Substitutions in a minibinder against a YqcC family protein

The starting design is a 75-residue minibinder that lays three helices and their connecting loops against its target, a YqcC family protein. All structures and binding effects described here come from computation rather than measurement.

Target sequence: MPERDYHSEIADRLLILEQHMRDAGLWSDTPPAPEAFRSTVPFFADRMHLGEWLQFVFIVRIRALIEADAPLPGPCAIHPIAEEWLKSMERQHDALLEVIGEIDALISHGAAQASPRH

Starting design: SYSVDSAFRLGYALNIKDPRDMSDEELERAIEREREEVELFRNSGKLSPSTFQALENHLRVLEEERERRRRRRRR

This is the structural model for those sequences.
């Protein structure tokens, strides 16, 4: 029985996340200014909104880890933060929240399994 | 769980923090990592143009902090 490939499953969900963000108008064609990367608060929240953090920080880093076959980060709990942020925007984003929840679970389980080295 | 504390843990696990808070060793490692990521994604088509530019901008911020430290040491 092949070992579960969390990297492949996460990569698929990152593509779905990107598509849902584009469909919702949350994907930016403009990069953040360089000073946005000098934040002193979580998720760079004083410099970028959660959508920008997902696009410019999270997706980039996770794709890089997958490409390098590197360990996934520890427990991942973006869904509650995203739910709070999206609620303030007065629109329903059920599909977006669903894929974020799937990514949370996959990263958390993959990190707990610790990628084997052979 | 999914509080502000959980957000700090995710940011720390991703090795994402203010360059000014990095040790010299952390900063050099981050620069090396980001340079490798720029080359990995430059012609891959895996990042949108704005996303790739943001990666280059982040690398520039790291390099500017290293230069700031070098200038302080010369004075």
């Amino acid at each position: 029985m092949p070992e579960r490939d969390y990297h492949s499953e996460i990569a698929d969900r990152l593509l779905i996340l990107e598509q849902h963000m584009r469909d919702a108008g949350l994907w930016s064609d403009t990069p953040p200014a360089p000073e946005a990367f000098r934040s002193t608060v979580p998720f760079f929240a004083d410099r970028m909104h959660l959508g920008e953090w997902l696009q410019f920080v999270f997706i980039v880093r996770i794709r890089a880890l997958i490409e390098a076959d590197a360990p996934l980060p520890g427990p991942c709990a973006i869904h509650p933060i995203a739910e709070e942020w999206l609620k303030s925007m007065e629109r329903q984003h059920d599909a977006l929240l669903e894929v974020i929840g799937e990514i949370d679970a996959l990263i958390s389980h993959g990190a707990a399994q610790a990628s084997p080295r052979h | 769980s999914y509080s502000v504390d959980s957000a700090f843990r995710l940011g720390y696990a991703l090795n994402i923090k203010d360059p000014r808070d990095m040790s010299d060793e952390e900063l050099e490692r981050a620069i090396e990592r980001e340079r490798e990521e720029v080359e990995l994604f430059r012609n891959s088509g895996k990042l949108s143009p704005s996303t790739f530019q943001a990666l280059e901008n982040h690398l520039r911020v790291l390099e500017e902090e290293r230069e700031r430290r070098r200038r302080r040491r010369r004075r």

Binder helix 1 covers a hydrophobic patch around target Pro42, Phe43 and Trp53. Helix 2 forms salt bridges with target Arg61, and helix 3 hydrogen-bonds to target Gln55 before running past target Pro34, Phe37 and Arg38. Each mutant is compared with its parent, the best design so far, and every substitution is in the binder.

Q: Does the Thr51Ala mutant retain, exceed or fall short of the parent's binding?

A: It is predicted to fall far short. Thr51, in binder helix 3, hydrogen-bonds to target Gln55. Alanine has no hydroxyl to offer, and the mutant cannot be placed reliably on the target, suggesting that threonine helps anchor this helix.

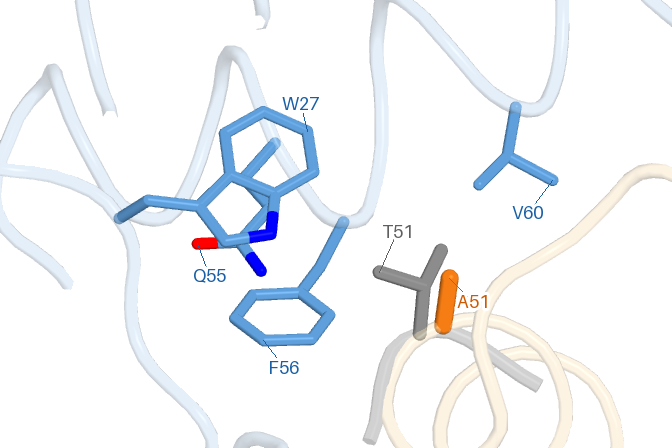
Thr51Ala near target Trp27, Gln55, Phe56 and Val60, with the old side chain gray, the new one orange and target residues blue. These views use one predicted model apiece and draw its polar contacts as dashes; the description keeps to bonds found in a majority of the models.

Q: Up, down or flat: how do Ala54Ser and Val61Leu affect binding?

A: Down, by prediction. In helix 3, position 54 trades target Phe56 for Phe37 and Phe44, while position 61 leaves target Pro34, Phe37 and Arg38 for Thr40. The binder sits differently, perhaps to accommodate added polarity or bulk, but the two effects cannot be separated.

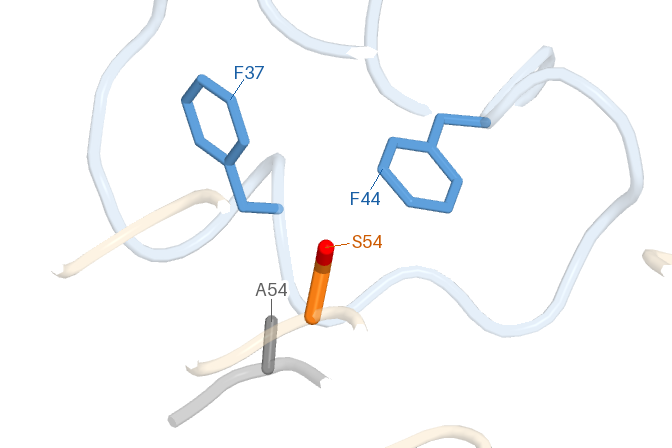
Ala54Ser near target Phe37 and Phe44, with the parent laid onto the new pose.

Q: Is Phe8Ala with Leu14Gly harmful or helpful?

A: Very harmful, as modelled. In binder helix 1, Phe8 rests on target Pro42, and Leu14 on target Trp53, Phe58 and Pro73. Neither small replacement holds a contact, and the binder moves. Lost hydrophobic surface is the likely cause, and glycine may also loosen the helix.

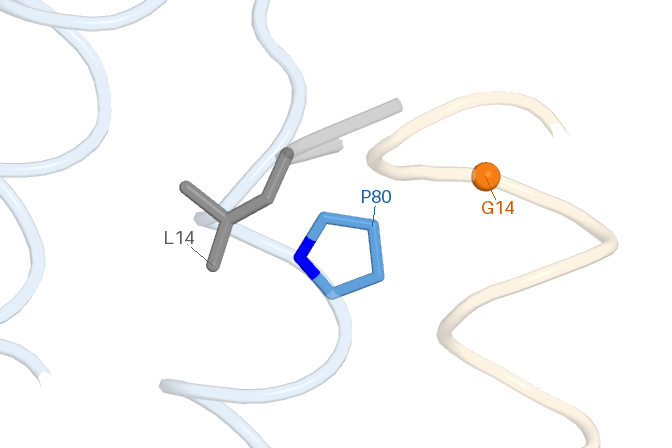
Leu14Gly and target Pro80, with the parent laid onto the new pose.

Q: Suppose Arg33Gly and Thr51Ala are introduced. What happens to binding?

A: It is expected to weaken sharply, and no dependable complex emerges. Removing Arg33 from binder helix 2 takes a like charge away from target Arg61, but the hydrogen bond to target Gln55 goes too. Thr51Ala alone is already so damaging that the glycine's effect is hidden.

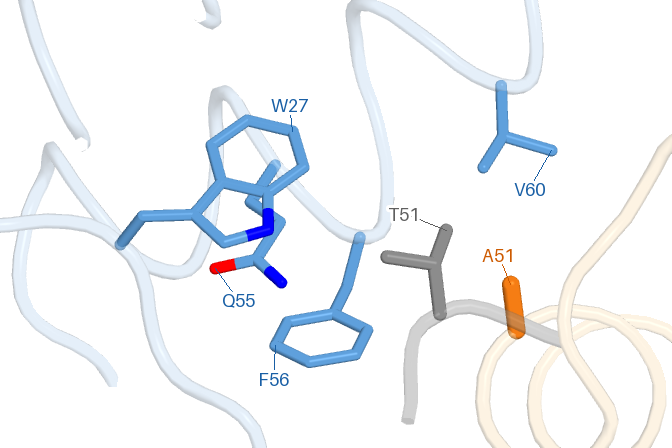
Thr51Ala among target Trp27, Gln55, Phe56 and Val60.

Q: Does the mutant with Leu40Phe and Ser50Ala match, exceed or fall short of the parent?

A: Its computed binding falls far short. Position 40, in helix 2, touches target Glu67 either way. In helix 3, Ala50 stays against target Asp29 and Thr30 and adds Phe56, but loses serine's hydrogen bonds to target Gln55 and the Ser28 backbone. That loss is a plausible cause, though it is not tested alone.

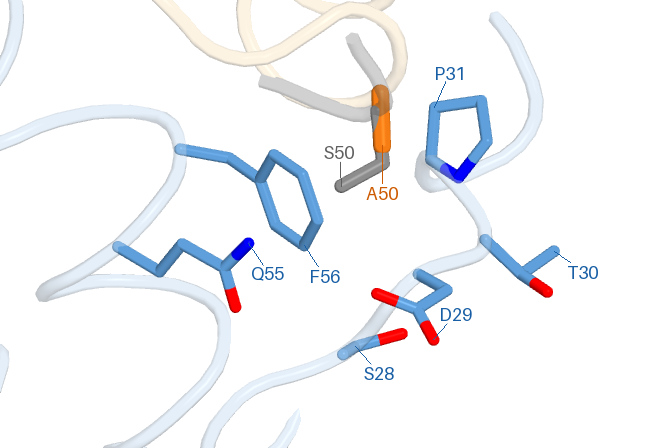
Ser50Ala with target Ser28, Asp29, Thr30, Gln55 and Phe56.

Q: Do Asp18Glu, Leu47Ile and Arg60Glu send binding up or down, or leave it flat?

A: Far down, in the prediction. In the parent's loops, Asp18 meets target Arg38 and Ser39, and Leu47 meets target Val60, while Arg60 in helix 3 only grazes target Pro34. The mutant has no convincing placement, so contacts cannot identify the cause.

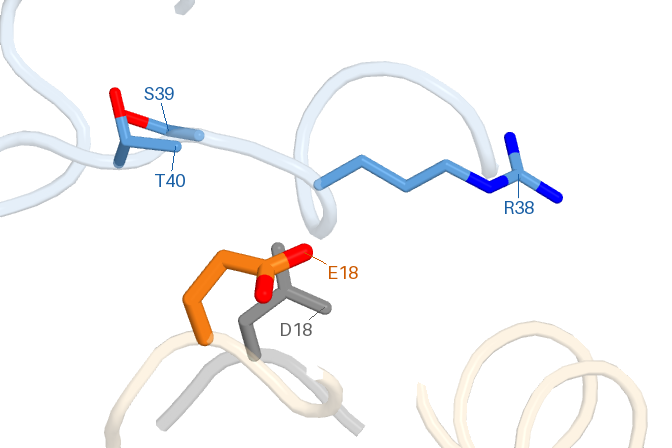
Asp18Glu beside target Arg38, Ser39 and Thr40.

Q: Is Arg33Met with Phe41Met harmful or helpful?

A: Harmful, the modelling suggests. In binder helix 2, Met33 removes the like charge near target Arg61 but also gives up that contact. Met41 keeps the ring's partners, target Arg63 and Ala64, and adds Glu67. The binder shifts and helix 1 loses some hydrophobic packing, which may outweigh any relief of repulsion.

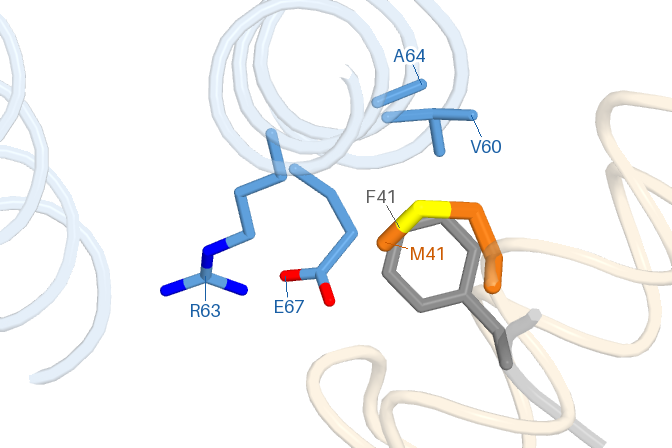
Phe41Met with target Val60, Arg63, Ala64 and Glu67.

Q: Suppose the binder receives Phe8Tyr, Gly11Met and Ile16Leu. What happens to binding?

A: It is predicted to improve. Binder Tyr8 still meets target Pro42, and Leu16, in the loop, still meets target Phe44 and Val57. In helix 1, Gly11 makes no lasting contact, whereas Met11 reaches target Pro42, Phe43, Phe44 and Trp53. A flexible, nonpolar chain suits this aromatic patch and may explain the gain, though no mutant isolates it. All three substitutions carry forward.

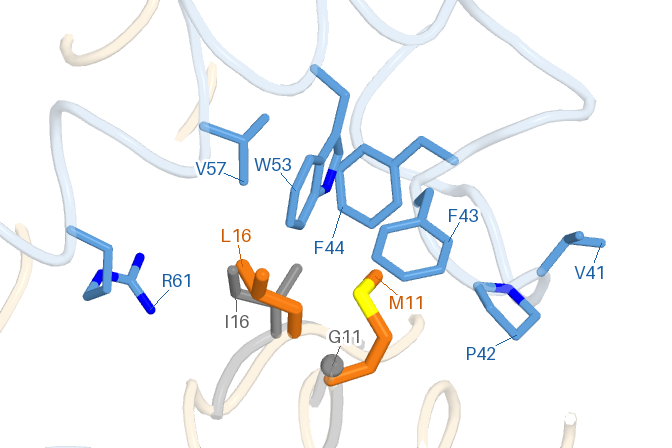
Ile16Leu and Gly11Met with target Pro42, Phe43, Phe44, Trp53 and Val57.

Q: Does Leu40Arg retain, exceed or fall short of the parent's binding?

A: It falls short, as computed. Leu40 in binder helix 2 lies against target Ala64 and Glu67. Arginine touches target Glu67 and Ala68 but forms no salt bridge, so it seems to give up nonpolar packing with little return from its charge.

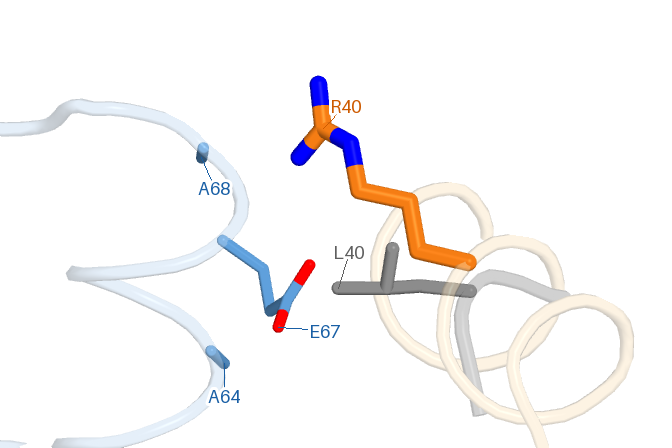
Leu40Arg beside target Ala64, Glu67 and Ala68.

Q: Up, down or flat: how does Leu14Gln affect binding?

A: Steeply down, by prediction. In this parent, Leu14 of helix 1 touches target Pro73 and Arg61, with a backbone hydrogen bond to the latter. Glutamine keeps none of this, and the binder is displaced. Like the earlier glycine mutant, this points to a need for hydrophobic bulk here.

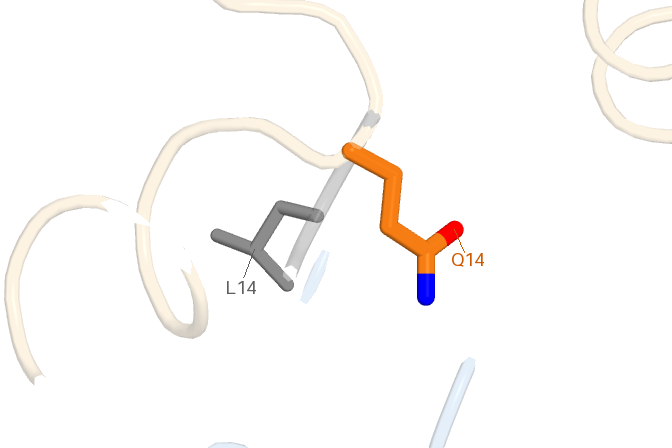
Leu14Gln with the parent laid onto the new pose and no target residue close enough to draw.

Q: Are Leu40Asp, Leu55Ile and Val61Tyr together harmful or helpful?

A: Very harmful to modelled binding, with no reliable complex. In the parent, Leu40 touches target Ala64 and Glu67, Leu55 touches target Val60, and Val61 touches target Pro34 and Arg38. Aspartate could repel the glutamate, isoleucine branches differently, and tyrosine may be too large; any of these could contribute.

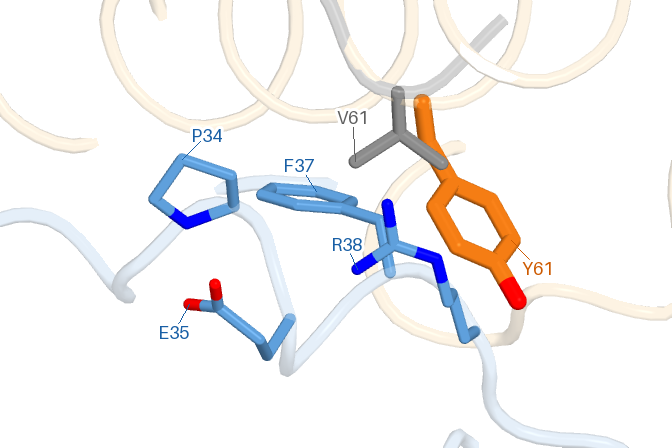
Val61Tyr near target Pro34, Glu35, Phe37 and Arg38, with the mutant laid onto the parent's pose.

Q: Suppose Asn57Val is introduced. What happens to binding?

A: It is expected to strengthen. Asn57 in binder helix 3 hydrogen-bonds to the backbone of target Pro32 and touches target Pro34 and Phe37. Valine gives up the bond but stays against both rings, which probably prefer a nonpolar neighbour. Binder Ser50 also regains a hydrogen bond to target Gln55. This mutant becomes the parent.

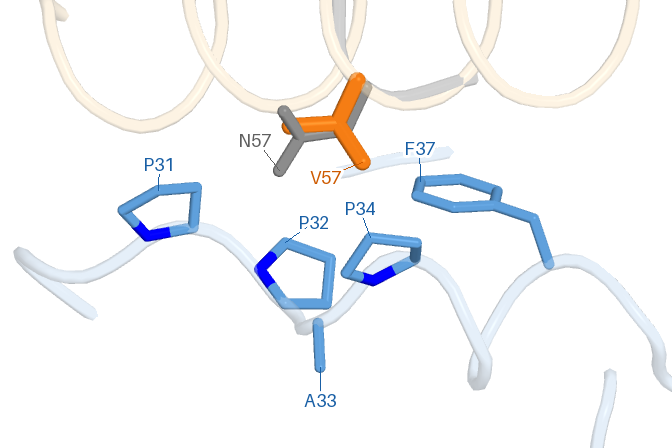
Asn57Val with target Pro32, Pro34 and Phe37.

Q: Does Arg60Glu retain, exceed or fall short of the parent's binding?

A: It is predicted to fall far short. Neither side chain at this helix 3 position holds a target contact, so local contacts do not explain the result. The binder nevertheless shifts, and its loops lose contacts with target Arg38, Phe44 and Arg63.

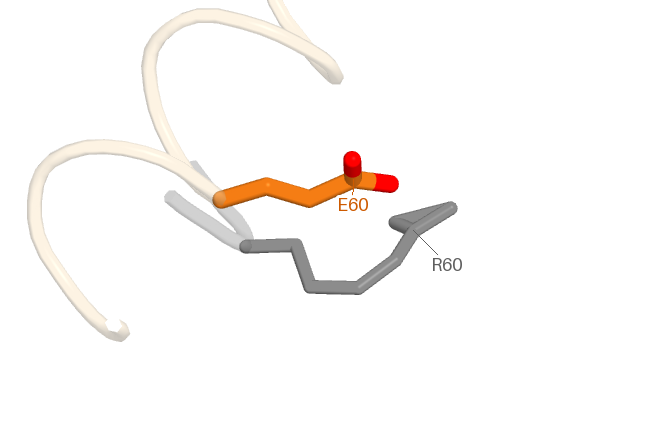
Arg60Glu with the parent laid onto the new pose and no target residue near enough to show.

Q: Up, down or flat: how do Glu34Asp and Val61Leu affect binding?

A: Up, as computed. Asp34 in binder helix 2 keeps the salt bridge to target Arg61. Binder Leu61 adds target Phe37 to valine's partners, Pro34 and Arg38, although binder Glu64 loses its salt bridge to that arginine. Fuller packing may help, but neither substitution is isolated. The earlier setback involving Val61Leu may therefore reflect Ala54Ser or the different parent. Both substitutions carry forward.

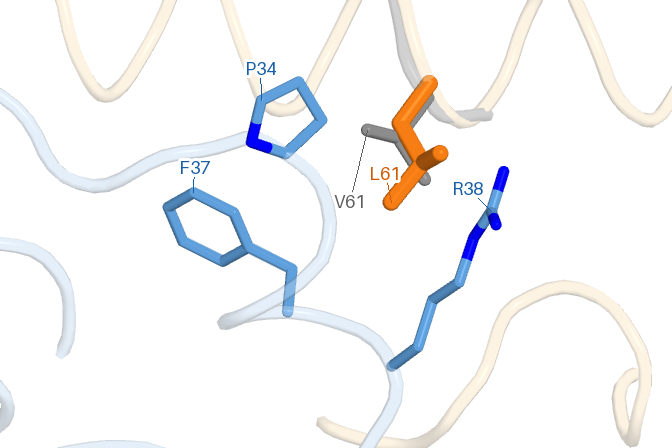
Val61Leu with target Pro34, Phe37 and Arg38.

Q: Are Lys46Arg, Thr51Ser and Val57Asn together harmful or helpful?

A: Harmful, by prediction. Arg46, in a binder loop, preserves lysine's salt bridge to target Glu67 and backbone hydrogen bond to target Arg63. Binder Ser51 only brushes target Gln55, losing the hydrogen bond, and binder Asn57 loses target Phe37. The helix 3 changes look the likelier cause.

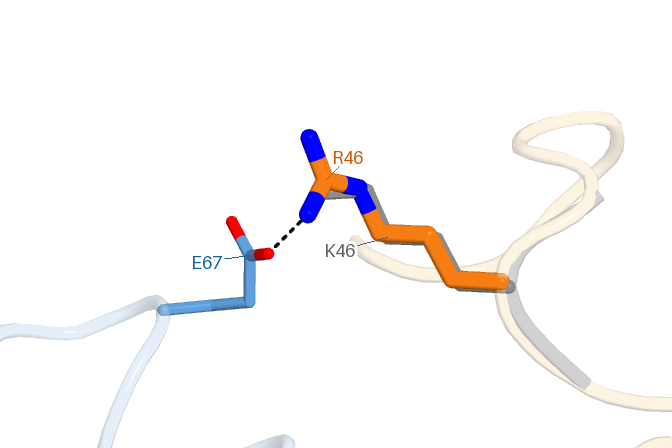
Lys46Arg beside target Glu67.

Q: Suppose only Thr51Ser and Val57Asn are introduced. What happens to binding?

A: It is expected to weaken, so the decline does not require Lys46Arg. The same contacts with target Gln55 and Phe37 disappear. Serine keeps a hydroxyl, but threonine's methyl group may be needed to orient it. Its share of the loss is uncertain, since Val57Asn undoes an earlier gain.

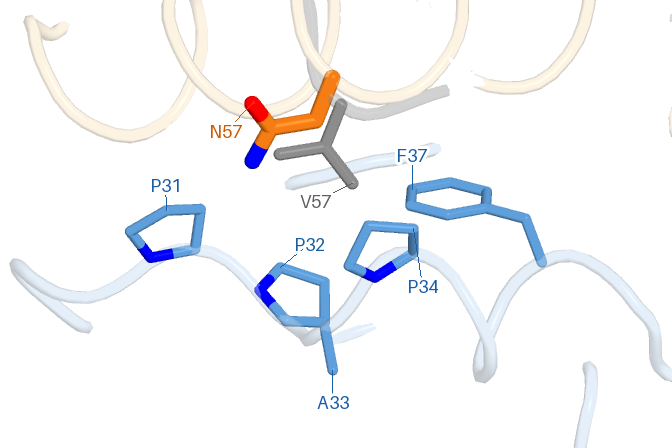
Val57Asn near target Pro32, Pro34 and Phe37.

Q: Does the mutant with Val57Asn and Arg60Glu match, exceed or fall short of the parent?

A: Its modelled binding falls short. Binder Asn57 merely skims target Pro31, Pro32 and Pro34, where valine sits against target Pro34 and Phe37. Position 60 again holds no contact before or after. The drop is milder than for Arg60Glu alone in the previous parent, a difference the contacts leave unexplained.

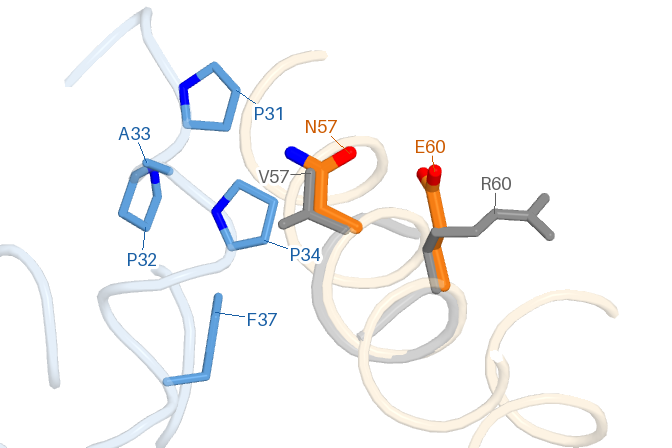
Val57Asn and Arg60Glu with target Pro31, Pro32, Pro34 and Phe37.

Q: Up, down or flat: how do Asp34Glu and Leu47Arg affect binding?

A: Far down, as predicted, with no trustworthy placement. Both aspartate and glutamate at binder position 34 pair with target Arg61 in earlier designs. Suspicion therefore falls on Leu47Arg, which puts a charge where the loop meets hydrophobic target Val60, though it is not tested alone.

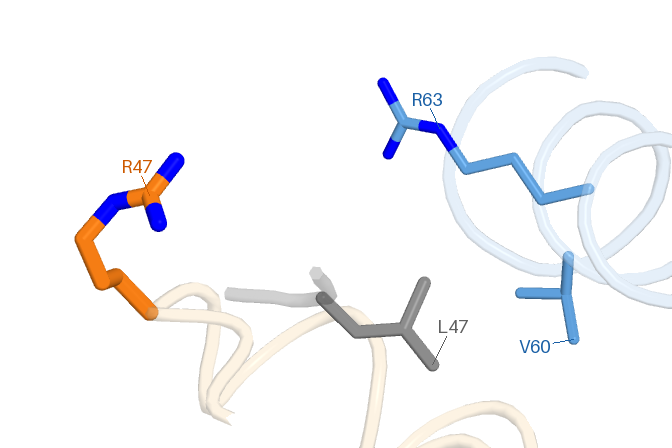
Leu47Arg near target Val60 and Arg63, with the mutant laid onto the parent's pose.

The best design overall carries Phe8Tyr, Gly11Met, Ile16Leu, Glu34Asp, Asn57Val and Val61Leu. Its predicted binding is far better than the starting design's, and its interface is modelled with confidence.

Final design: SYSVDSAYRLMYALNLKDPRDMSDEELERAIERDREEVELFRNSGKLSPSTFQALEVHLRLLEEERERRRRRRRR

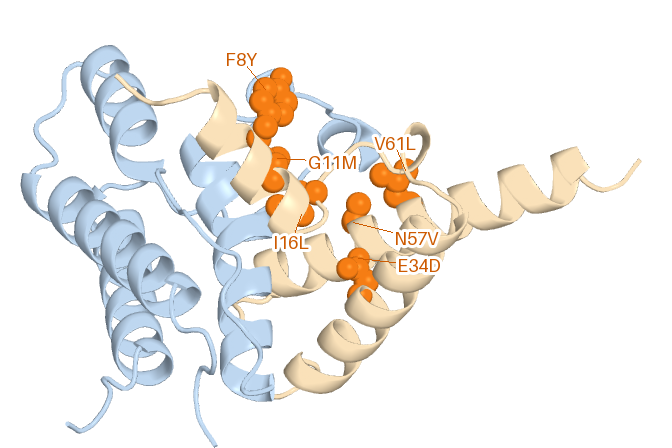
The final complex, with the target pale blue, the binder pale orange and side chains that differ from the start as orange spheres.

The predictions favor a binder that covers this target's aromatic and proline-rich surfaces with nonpolar side chains. Binder Met11 and Leu16 share the patch formed by target Pro42, Phe43, Phe44, Trp53 and Val57, with binder Tyr8 alongside and Leu14 on target Pro73. Binder Val57 and Leu61 cover target Pro34 and Phe37, and leucines at 47 and 55 meet target Val60. Of the retained substitutions, only Asn57Val shows its benefit in isolation.

They also favor keeping the polar anchors: binder Ser50 and Thr51 at target Gln55, acids at binder positions 34 and 37 facing target Arg61, and a positive charge at 46 facing target Glu67. They argue against alanine at binder position 51, glutamine at 14, arginine at 40 and, for unclear reasons, glutamate at 60. On the weaker evidence of combined substitutions, they also discourage shrinking positions 8 and 14, removing the hydroxyl at 50 and placing a charge at 47.